# Editing an antibody Fv against a DUF4440 domain-containing protein

The target is a DUF4440 domain-containing protein from a Flavobacteriaceae bacterium.

Target sequence: MFQSQFIFLFILFGLQMQAQTFQKDSLALVSVLQAQEKAWNAYDIDTFMEGYWKSPNLVFCGSGGPVYGWNATKKRYKQAYDNQEKMGKLQFTILNVHALTNNVMQLIGRFQLSRKPKNTSGYFTLLWKRIDGEWKIVSDHTSASS

Starting Fv, numbered sequentially along each chain: VH: QVQLTESGPGLVAPSQSLSITCTVSGFSLFDFPVHWVRQPPGKGLEWLVVIMGGGLTSYNSALKSRLSISKDNSKSQVFLKMNSLQTDDTAMYYCARLDFDDYWGQGTTLTVSS VL: DIELTQSPATLSVTPGDSVSLSCRASQSVSSNLHWYQQKSHESPRLLIKYASTLQSGIPSRFSGSGSGTDFTLSINSVETEDFGMYFCQQNSIFTYTFGGGTKLEIK

The two are predicted to dock like this:
């Protein structure tokens, strides 16, 4: 009876710590997206790329198909957005965040890009991994609405 | 058909706690965020809180110290708790989905009165 | 937090008039600005999403415009069923704000 009360208390504390860890990790993802917004809106693609896993194993997939690696993804961004009018102003909206494992998270979001001659928007799925104590985007699938 | 239905105590004394439930059907709470929005009599809409499908929460900063949200995905229920109620917490309380298409409950009235 | 300021607070019109309702954000929300209608004793309903996209089933006399900080909801030839409250709403990253509302009432 006394041992059952201790086991129950440890289970409750464990569930509380898991919930607090999930909130903290999810907010870390939000902070990375906020930093990416700020960097983009300062026309700084180099800083924007810091949200991504700096690895040849990064995958970015848009309408043109997959791009493999951090350097190739950065080059694609710099080629597609080679001036401030094309870059415009970026805003993210987060639609969902799920923990897949303790070290892997999935985020679904929407981007709005205000620019001339036409605004662009779309949805994305980001896969995140905890790498060396930091959350990094390891896979990005983005589709544009129009 | 997507439906949301609020249920709550109706009348609560000042300094006590509110506990209201949103029961949903036609979608999974694992997939979609659910919001709480209140409206005092004769006044505008005030966003309170969201709980996302994976459990991430975001609160109205002015009310964060008094609010908590939780859910039970298997029961299709979202729970709002508000502590230290005052008379100006008297309002209609709605649960809603606000992304893509909107879906609102009919609301539940809370009166905070001594 | 982002504040949304709606004007006017009240707009008294005769059916058939055309009107414009204003919403101003305290900082840029890009096009993440939405318009809701609320009739007496009803739940709100979405009219316009992302500044200018008309929600399915909403009459074409409603339209939205603007980007950044200044937004307008327009009603061309007000109908008797259009009287009620109108709210703008923004959703930046994962926080939400409603404006104070504009009451559209019969003159």
């Amino acid at each position: 009876m006394f041992q059952s009360q201790f086991i129950f208390l440890f289970i409750l504390f464990g569930l509380q710590m898991q919930a607090q860890t999930f909130q903290k990790d999810s907010l870390a993802l939000v902070s990375v997206l906020q930093a990416q917004e700020k960097a983009w809106n300062a026309y700084d693609i180099d800083t924007f790329m810091e949200g991504y896993w700096k690895s040849p194993n990064l995958v970015f997939c848009g309408s043109g198909g997959p791009v493999y690696g951090w350097n190739a993804t950065k080059k694609r961004y710099k080629q597609a957005y080679d001036n401030q009018e094309k870059m415009g102003k970026l805003q993210f909206t987060i639609l969902n965040v799920h923990a897949l494992t303790n070290n892997v998270m999935q985020l679904i979001g929407r981007f709005q890009l205000s620019r001339k001659p036409k605004n662009t928007s779309g949805y994305f799925t980001l896969l995140w991994k905890r790498i060396d104590g930091e959350w990094k985007i390891v896979s990005d699938h983005t589709s544009a609405s129009s | 058909q997507v439906q949301l239905t609020e249920s709550g105590p109706g009348l609560v004394a000042p300094s006590q706690s509110l506990s209201i439930t949103c029961t949903v059907s036609g979608f999974s709470l694992f997939d979609f965020p659910v919001h709480w929005v209140r409206q005092p009599p004769g006044k505008g809409l005030e966003w309170l809180v969201v709980i996302m499908g994976g459990g991430l929460t975001s609160y109205n900063s002015a009310l964060k110290s008094r609010l908590s949200i939780s859910k039970d995905n298997s029961k299709s229920q979202v729970f709002l708790k508000m502590n230290s109620l005052q008379t100006d917490d008297t309002a209609m309380y709605y649960c809603a989905r606000l992304d893509f298409d909107d879906y609102w409950g009919q609301g539940t009235t809370l009166t905070v009165s001594s | 937090d982002i504040e949304l300021t709606q004007s006017p607070a009240t707009l008294s019109v005769t059916p058939g008039d055309s009107v414009s309702l204003s919403c101003r954000a305290s900082q840029s929300v890009s096009s993440n600005l939405h318009w809701y209608q609320q009739k007496s004793h009803e739940s709100p309903r979405l009219l316009i999403k992302y500044a200018s996209t008309l929600q399915s089933g909403i009459p074409s006399r409603f339209s939205g415009s603007g980007s950044g900080t200044d937004f307008t909801l327009s009603i061309n030839s007000v109908e008797t069923e259009d009287f009620g409250m109108y709210f703008c709403q923004q959703n930046s990253i994962f926080t939400y704000t409603f404006g104070g509302g504009t009451k559209l009432e019969i003159k």

All structures and outcomes here are computed, not measured, and real binding may differ.

## VH methionine in place of Phe32, VH tyrosine in place of Leu56, VL leucine in place of Ile93

Q: Do these edits strengthen or weaken the predicted complex?

A: They weaken it greatly. In the starting baseline, Phe32 (CDR-H1) grazes target Asn96, Leu56 (CDR-H2) rests on target Ser26 and Leu27, and Ile93 (CDR-L3) meets target Leu33, Gln34 and Ile94. The mutant has no reliable pose to explain the loss.

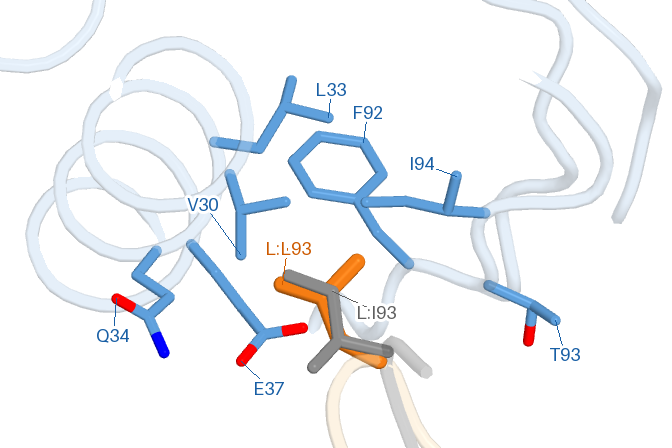
Leucine in place of VL Ile93 near target Leu33 and Ile94, with the old side chain gray, the new orange and target residues blue. Each close-up shows one of several predicted models, with close polar atoms joined by dashes; the text follows the consensus of the predictions, so the two can differ.

## VH asparagine in place of Phe30, VL leucine in place of Phe94

Q: What does this pair do to predicted affinity?

A: Reduces it sharply. Asn30 (CDR-H1) loses the ring's packing on target His98, and its backbone hydrogen bond moves from there to Asn96. Leu94 (CDR-L3) keeps target Val30 but loses Leu27. Hydrogen bonds vanish elsewhere too, suggesting a wider loosening in this background.

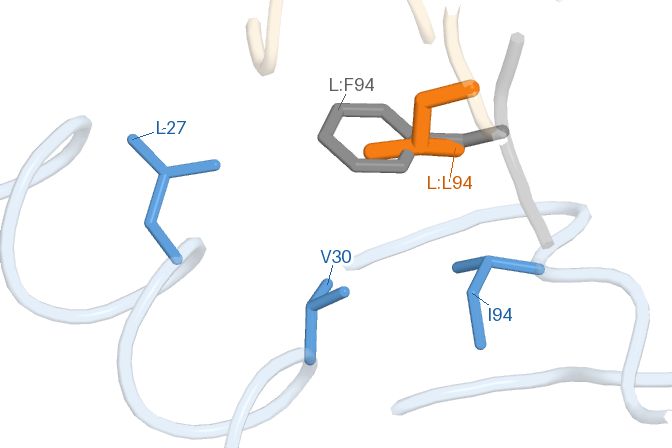
Leucine in place of VL Phe94, by target Leu27 and Val30.

## VH serine in place of Gly54, VH tyrosine in place of Phe100, VL valine in place of Ile93

Q: What's the modelled effect on binding?

A: Negative, strongly so. The baseline's Gly54 (CDR-H2) hydrogen-bonds through its backbone to target Asn96, and Phe100 (CDR-H3) lies against target Tyr123. The mutant cannot be placed confidently, so the cause stays open.

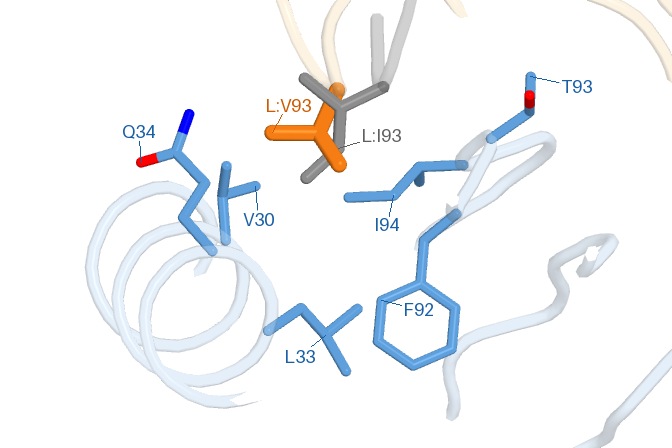
Valine in place of VL Ile93, by target Leu33 and Ile94.

## VL valine in place of Ser31, VL serine in place of Tyr50

Q: Good idea or bad idea for binding?

A: Neither, really; predicted binding holds steady. Position 31 (CDR-L1) trades target Gln112 for Ser114 and Asn119. Position 50 (CDR-L2) trades packing on target Arg110 for a hydrogen bond to Gln112. Gains and losses may cancel, and the baseline stays.

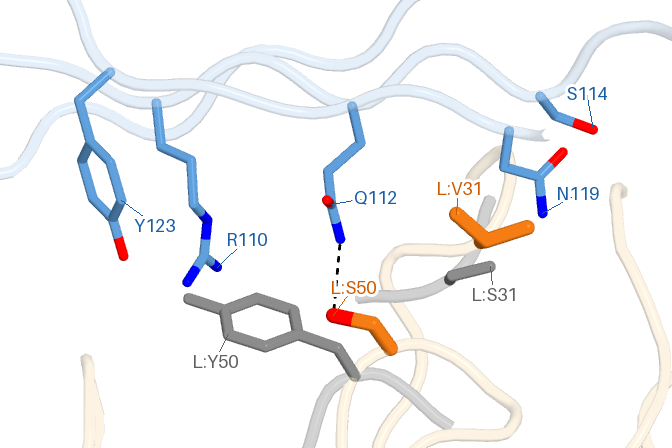
Valine and serine in place of VL Ser31 and Tyr50, by target Arg110 and Gln112.

## VH tyrosine in place of Gly53, VH asparagine in place of Gly55, VL methionine in place of Tyr50

Q: Does this mutant gain or lose affinity against the baseline?

A: It loses much of its predicted affinity. These CDR-H2 glycines offer backbone hydrogen bonds to target Asn96 and Gln23 respectively. Side chains might crowd that close approach, but no dependable pose emerges to check.

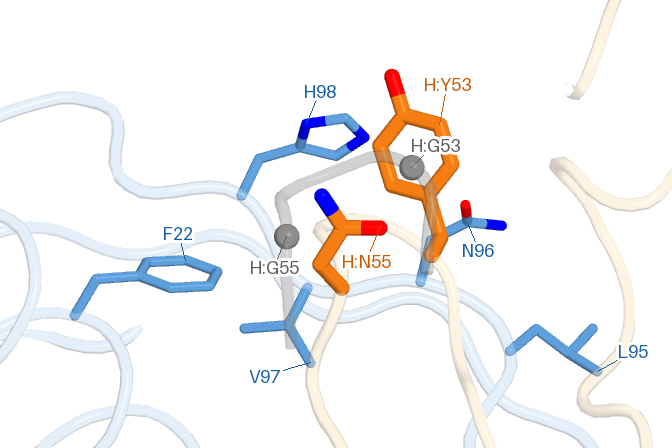
Tyrosine and asparagine in place of VH Gly53 and Gly55, by target Phe22 and Asn96.

## VH asparagine in place of Gly54, VH isoleucine in place of Leu56, VL glycine in place of Ile93

Q: Which is expected to bind more strongly, mutant or baseline?

A: The baseline, by far. Glycine removes the side chain that meets target Leu33 and Ile94, while two CDR-H2 contact residues change shape. With the pose uncertain, blame cannot be divided.

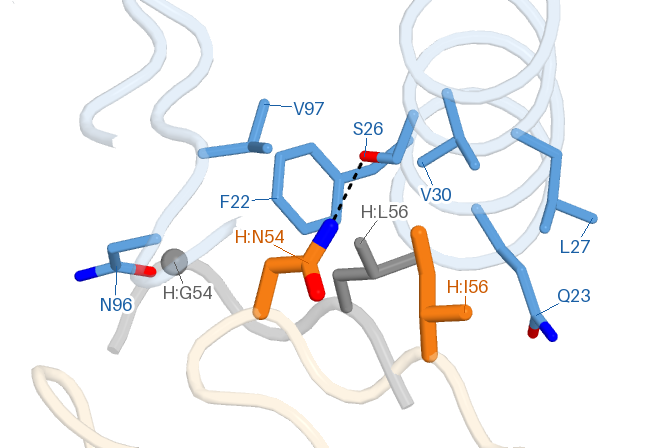
Asparagine and isoleucine in place of VH Gly54 and Leu56, by target Leu27 and Asn96.

## VH asparagine in place of Gly55, VL valine in place of Ser28, VL tyrosine in place of Ile93

Q: Does this trio strengthen or weaken the modelled complex?

A: Weakens it greatly. Asn55 loses the backbone bond to target Gln23, and Val28 (CDR-L1) loses a faint contact with target Gln91. Tyr93 only skims target Gln34 and Glu37, giving up backbone bonds to Phe92 and Ile94. The ring may be too bulky here.

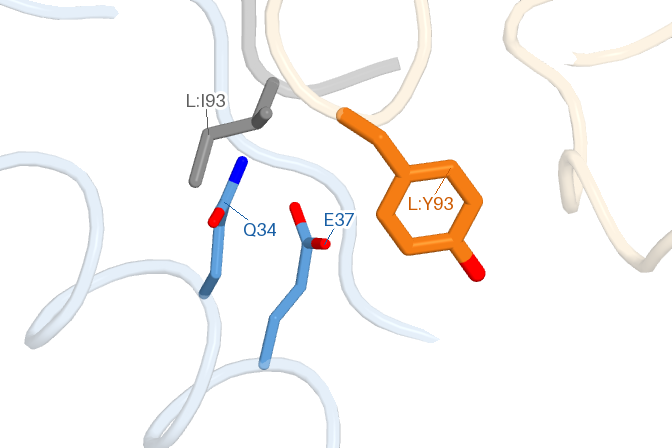
Tyrosine in place of VL Ile93 by target Gln34 and Glu37, with the old binder laid onto the new pose.

## VH phenylalanine in place of Leu56, VL leucine in place of Phe94

Q: What happens to computed affinity?

A: It falls steeply. Phe56 adds target Phe22 and Gln23 to leucine's contacts, but Leu94 leaves target Leu27 and Val30, and hydrogen bonds to Gln23, Thr93 and Arg110 disappear. Extra packing at one position need not improve the whole fit.

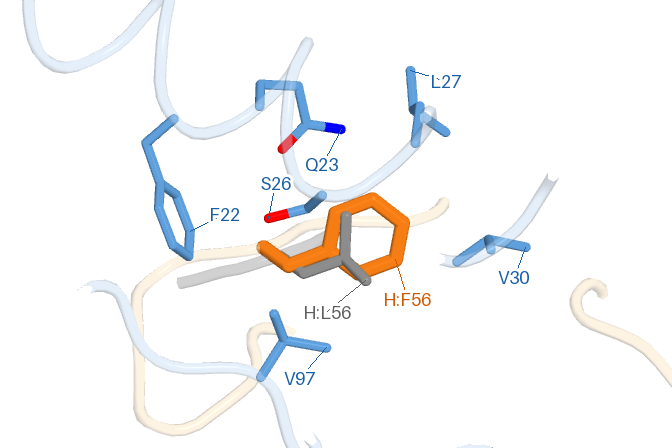
Phenylalanine in place of VH Leu56, by target Phe22 and Leu27.

## VH lysine in place of Gly53, VH serine in place of Asp99

Q: What's the predicted effect on binding?

A: Negative, heavily. Lys53 presses against target Asn96 instead of hydrogen-bonding to it, and Ser99 (CDR-H3) loses a light touch on target Leu95. CDR-H1 also loses bonds to target Asn96 and His98, perhaps displaced by the long lysine.

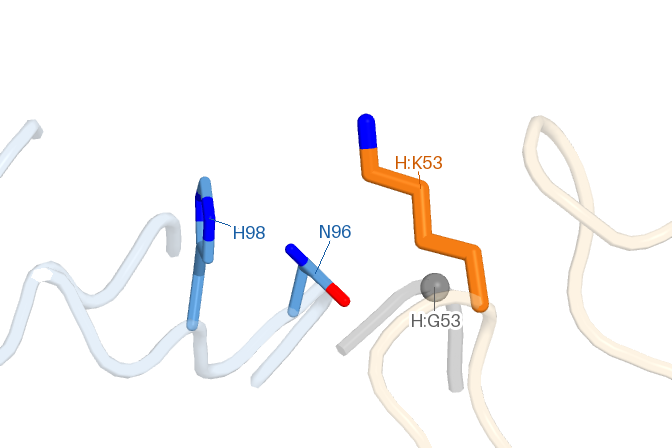
Lysine in place of VH Gly53, by target Asn96 and His98.

## VH isoleucine in place of Leu56, VL serine in place of Ile93

Q: Good idea or bad idea?

A: Bad idea; predicted binding plunges. Isoleucine branches closer to the backbone than leucine, and small, polar serine offers little to target Leu33 and Ile94. Either could matter, but no trustworthy pose forms.

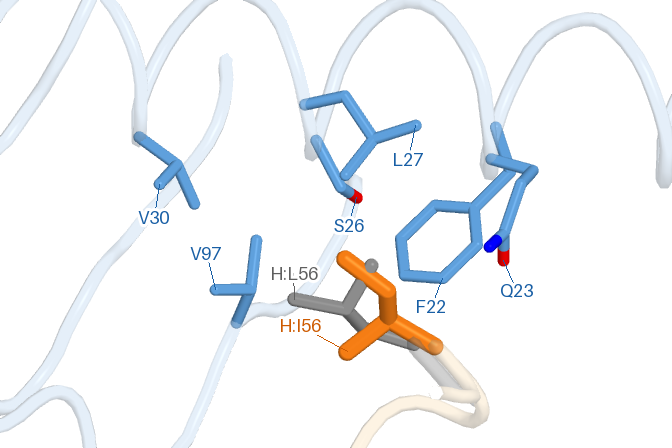
Isoleucine in place of VH Leu56, by target Ser26 and Leu27.

## VL arginine in place of Asn32, VL leucine in place of Ile93

Q: Does this mutant gain or lose predicted affinity?

A: It gains, and becomes the baseline. Asn32 (CDR-L1) hydrogen-bonds to target Gln91 and Arg110; the longer, positive arginine instead forms a salt bridge with Glu37 and bonds to the Phe92 backbone. Leu93 keeps the hydrophobic packing but loses its backbone bonds.

The pose shifts: VH Phe32 and Pro33 settle on target Leu95, and VH Gly53 pairs with that residue's backbone as the glycines' earlier bonds go. The salt bridge plausibly helps, though neither edit is tested alone.

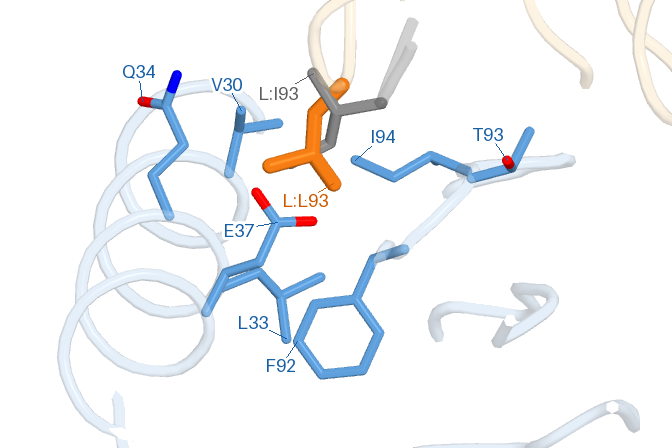
Leucine in place of VL Ile93, by target Leu33 and Phe92.

## VH asparagine in place of Phe30, VL aspartate in place of Ser92, VL isoleucine in place of Leu93

Q: Which should bind more strongly, mutant or baseline?

A: The mutant appears stronger and is carried forward. Asn30 keeps the backbone bond to target His98, position 92 (CDR-L3) has no lasting target contact either way, and the restored Ile93 touches what leucine touches. These contacts don't explain the gain.

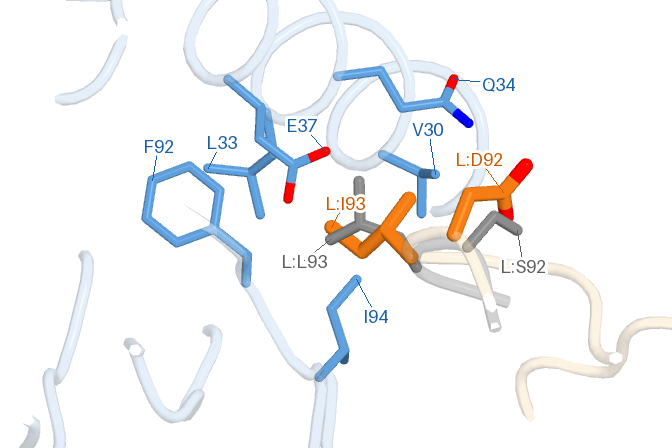
Isoleucine and aspartate in place of VL Leu93 and Ser92, by target Leu33 and Glu37.

## VH valine in place of Leu56, VH isoleucine in place of Thr57

Q: Do these edits strengthen or weaken the predicted complex?

A: They weaken it. Ile57 (CDR-H2) turns a faint contact with target Gln23 into a backbone hydrogen bond, but the shorter Val56 reaches only target Ser26. Losing hydrophobic contact with Leu27 may outweigh the new bond.

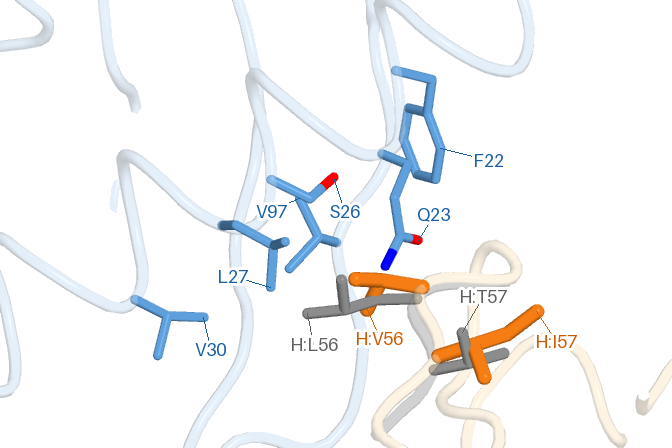
Valine and isoleucine in place of VH Leu56 and Thr57, by target Gln23 and Leu27.

## VH tyrosine in place of Asp31, VH tryptophan in place of Asp99

Q: What do these do to expected affinity?

A: Reduce it greatly. Tyr31 (CDR-H1) loses the backbone bond to target Asn96. Trp99 extends its packing from target Leu95 to Thr93, but VH Phe32, Pro33 and Gly53 lose their hold on Leu95. The large rings may disturb that cluster.

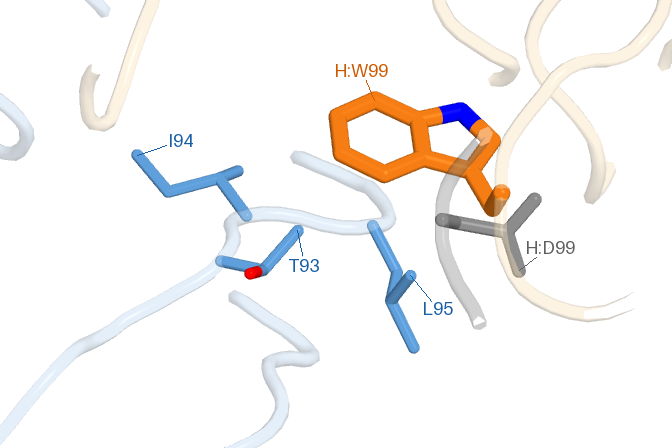
Tryptophan in place of VH Asp99, by target Thr93 and Leu95.

## VH phenylalanine in place of Met52, VH threonine in place of Phe100, VL leucine in place of Phe94

Q: What's the modelled effect on binding?

A: Positive; this becomes the baseline. Phe52 (CDR-H2) keeps the packing on target Ile94. Thr100 still meets target Arg110 and adds a hydrogen bond to Tyr123, a possible source of the gain. Leu94 this time holds both target Leu27 and Val30, so its fit seems to depend on context.

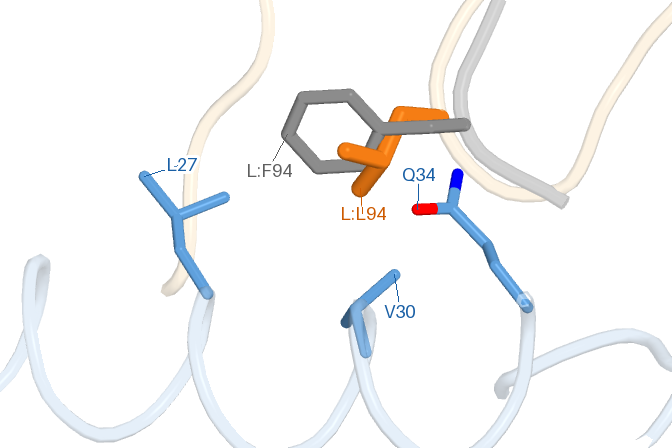
Leucine in place of VL Phe94, by target Leu27 and Val30.

## What this target wants

That last mutant is the best overall, predicted to bind far better than the start. It carries VH Asn30, Phe52 and Thr100, and VL Arg32, Asp92 and Leu94.

Final sequence: VH: QVQLTESGPGLVAPSQSLSITCTVSGFSLNDFPVHWVRQPPGKGLEWLVVIFGGGLTSYNSALKSRLSISKDNSKSQVFLKMNSLQTDDTAMYYCARLDTDDYWGQGTTLTVSS VL: DIELTQSPATLSVTPGDSVSLSCRASQSVSSRLHWYQQKSHESPRLLIKYASTLQSGIPSRFSGSGSGTDFTLSINSVETEDFGMYFCQQNDILTYTFGGGTKLEIK

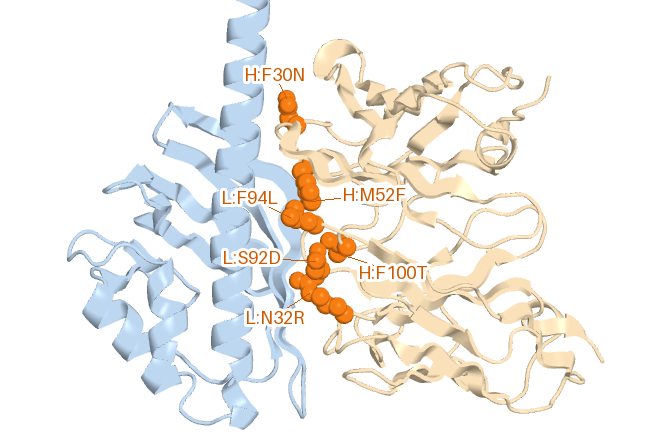
The final complex, target pale blue and binder pale orange, with side chains that differ from the start as orange spheres.

The predictions favor hydrophobic side chains where the target's helix and strand meet: leucine at VH 56 and VL 94 against target Leu27, isoleucine or leucine at VL 93 against Leu33, and phenylalanine at VH 52 against Ile94. VH Phe32, Pro33 and Asp99 cover target Leu95, while the backbones of VH Asn30, Asp31 and Gly53 hydrogen-bond along that strand. Toward the edges, the favored design has a long positive side chain at VL 32 for target Glu37 and a small hydroxyl-bearing one at VH 100 for Tyr123.

The predictions argue against replacing VH Gly53, Gly54, Gly55, Leu56 or Asp99, and against small or aromatic residues at VL 93. Each of those edits comes with others, so these are patterns and not isolated effects.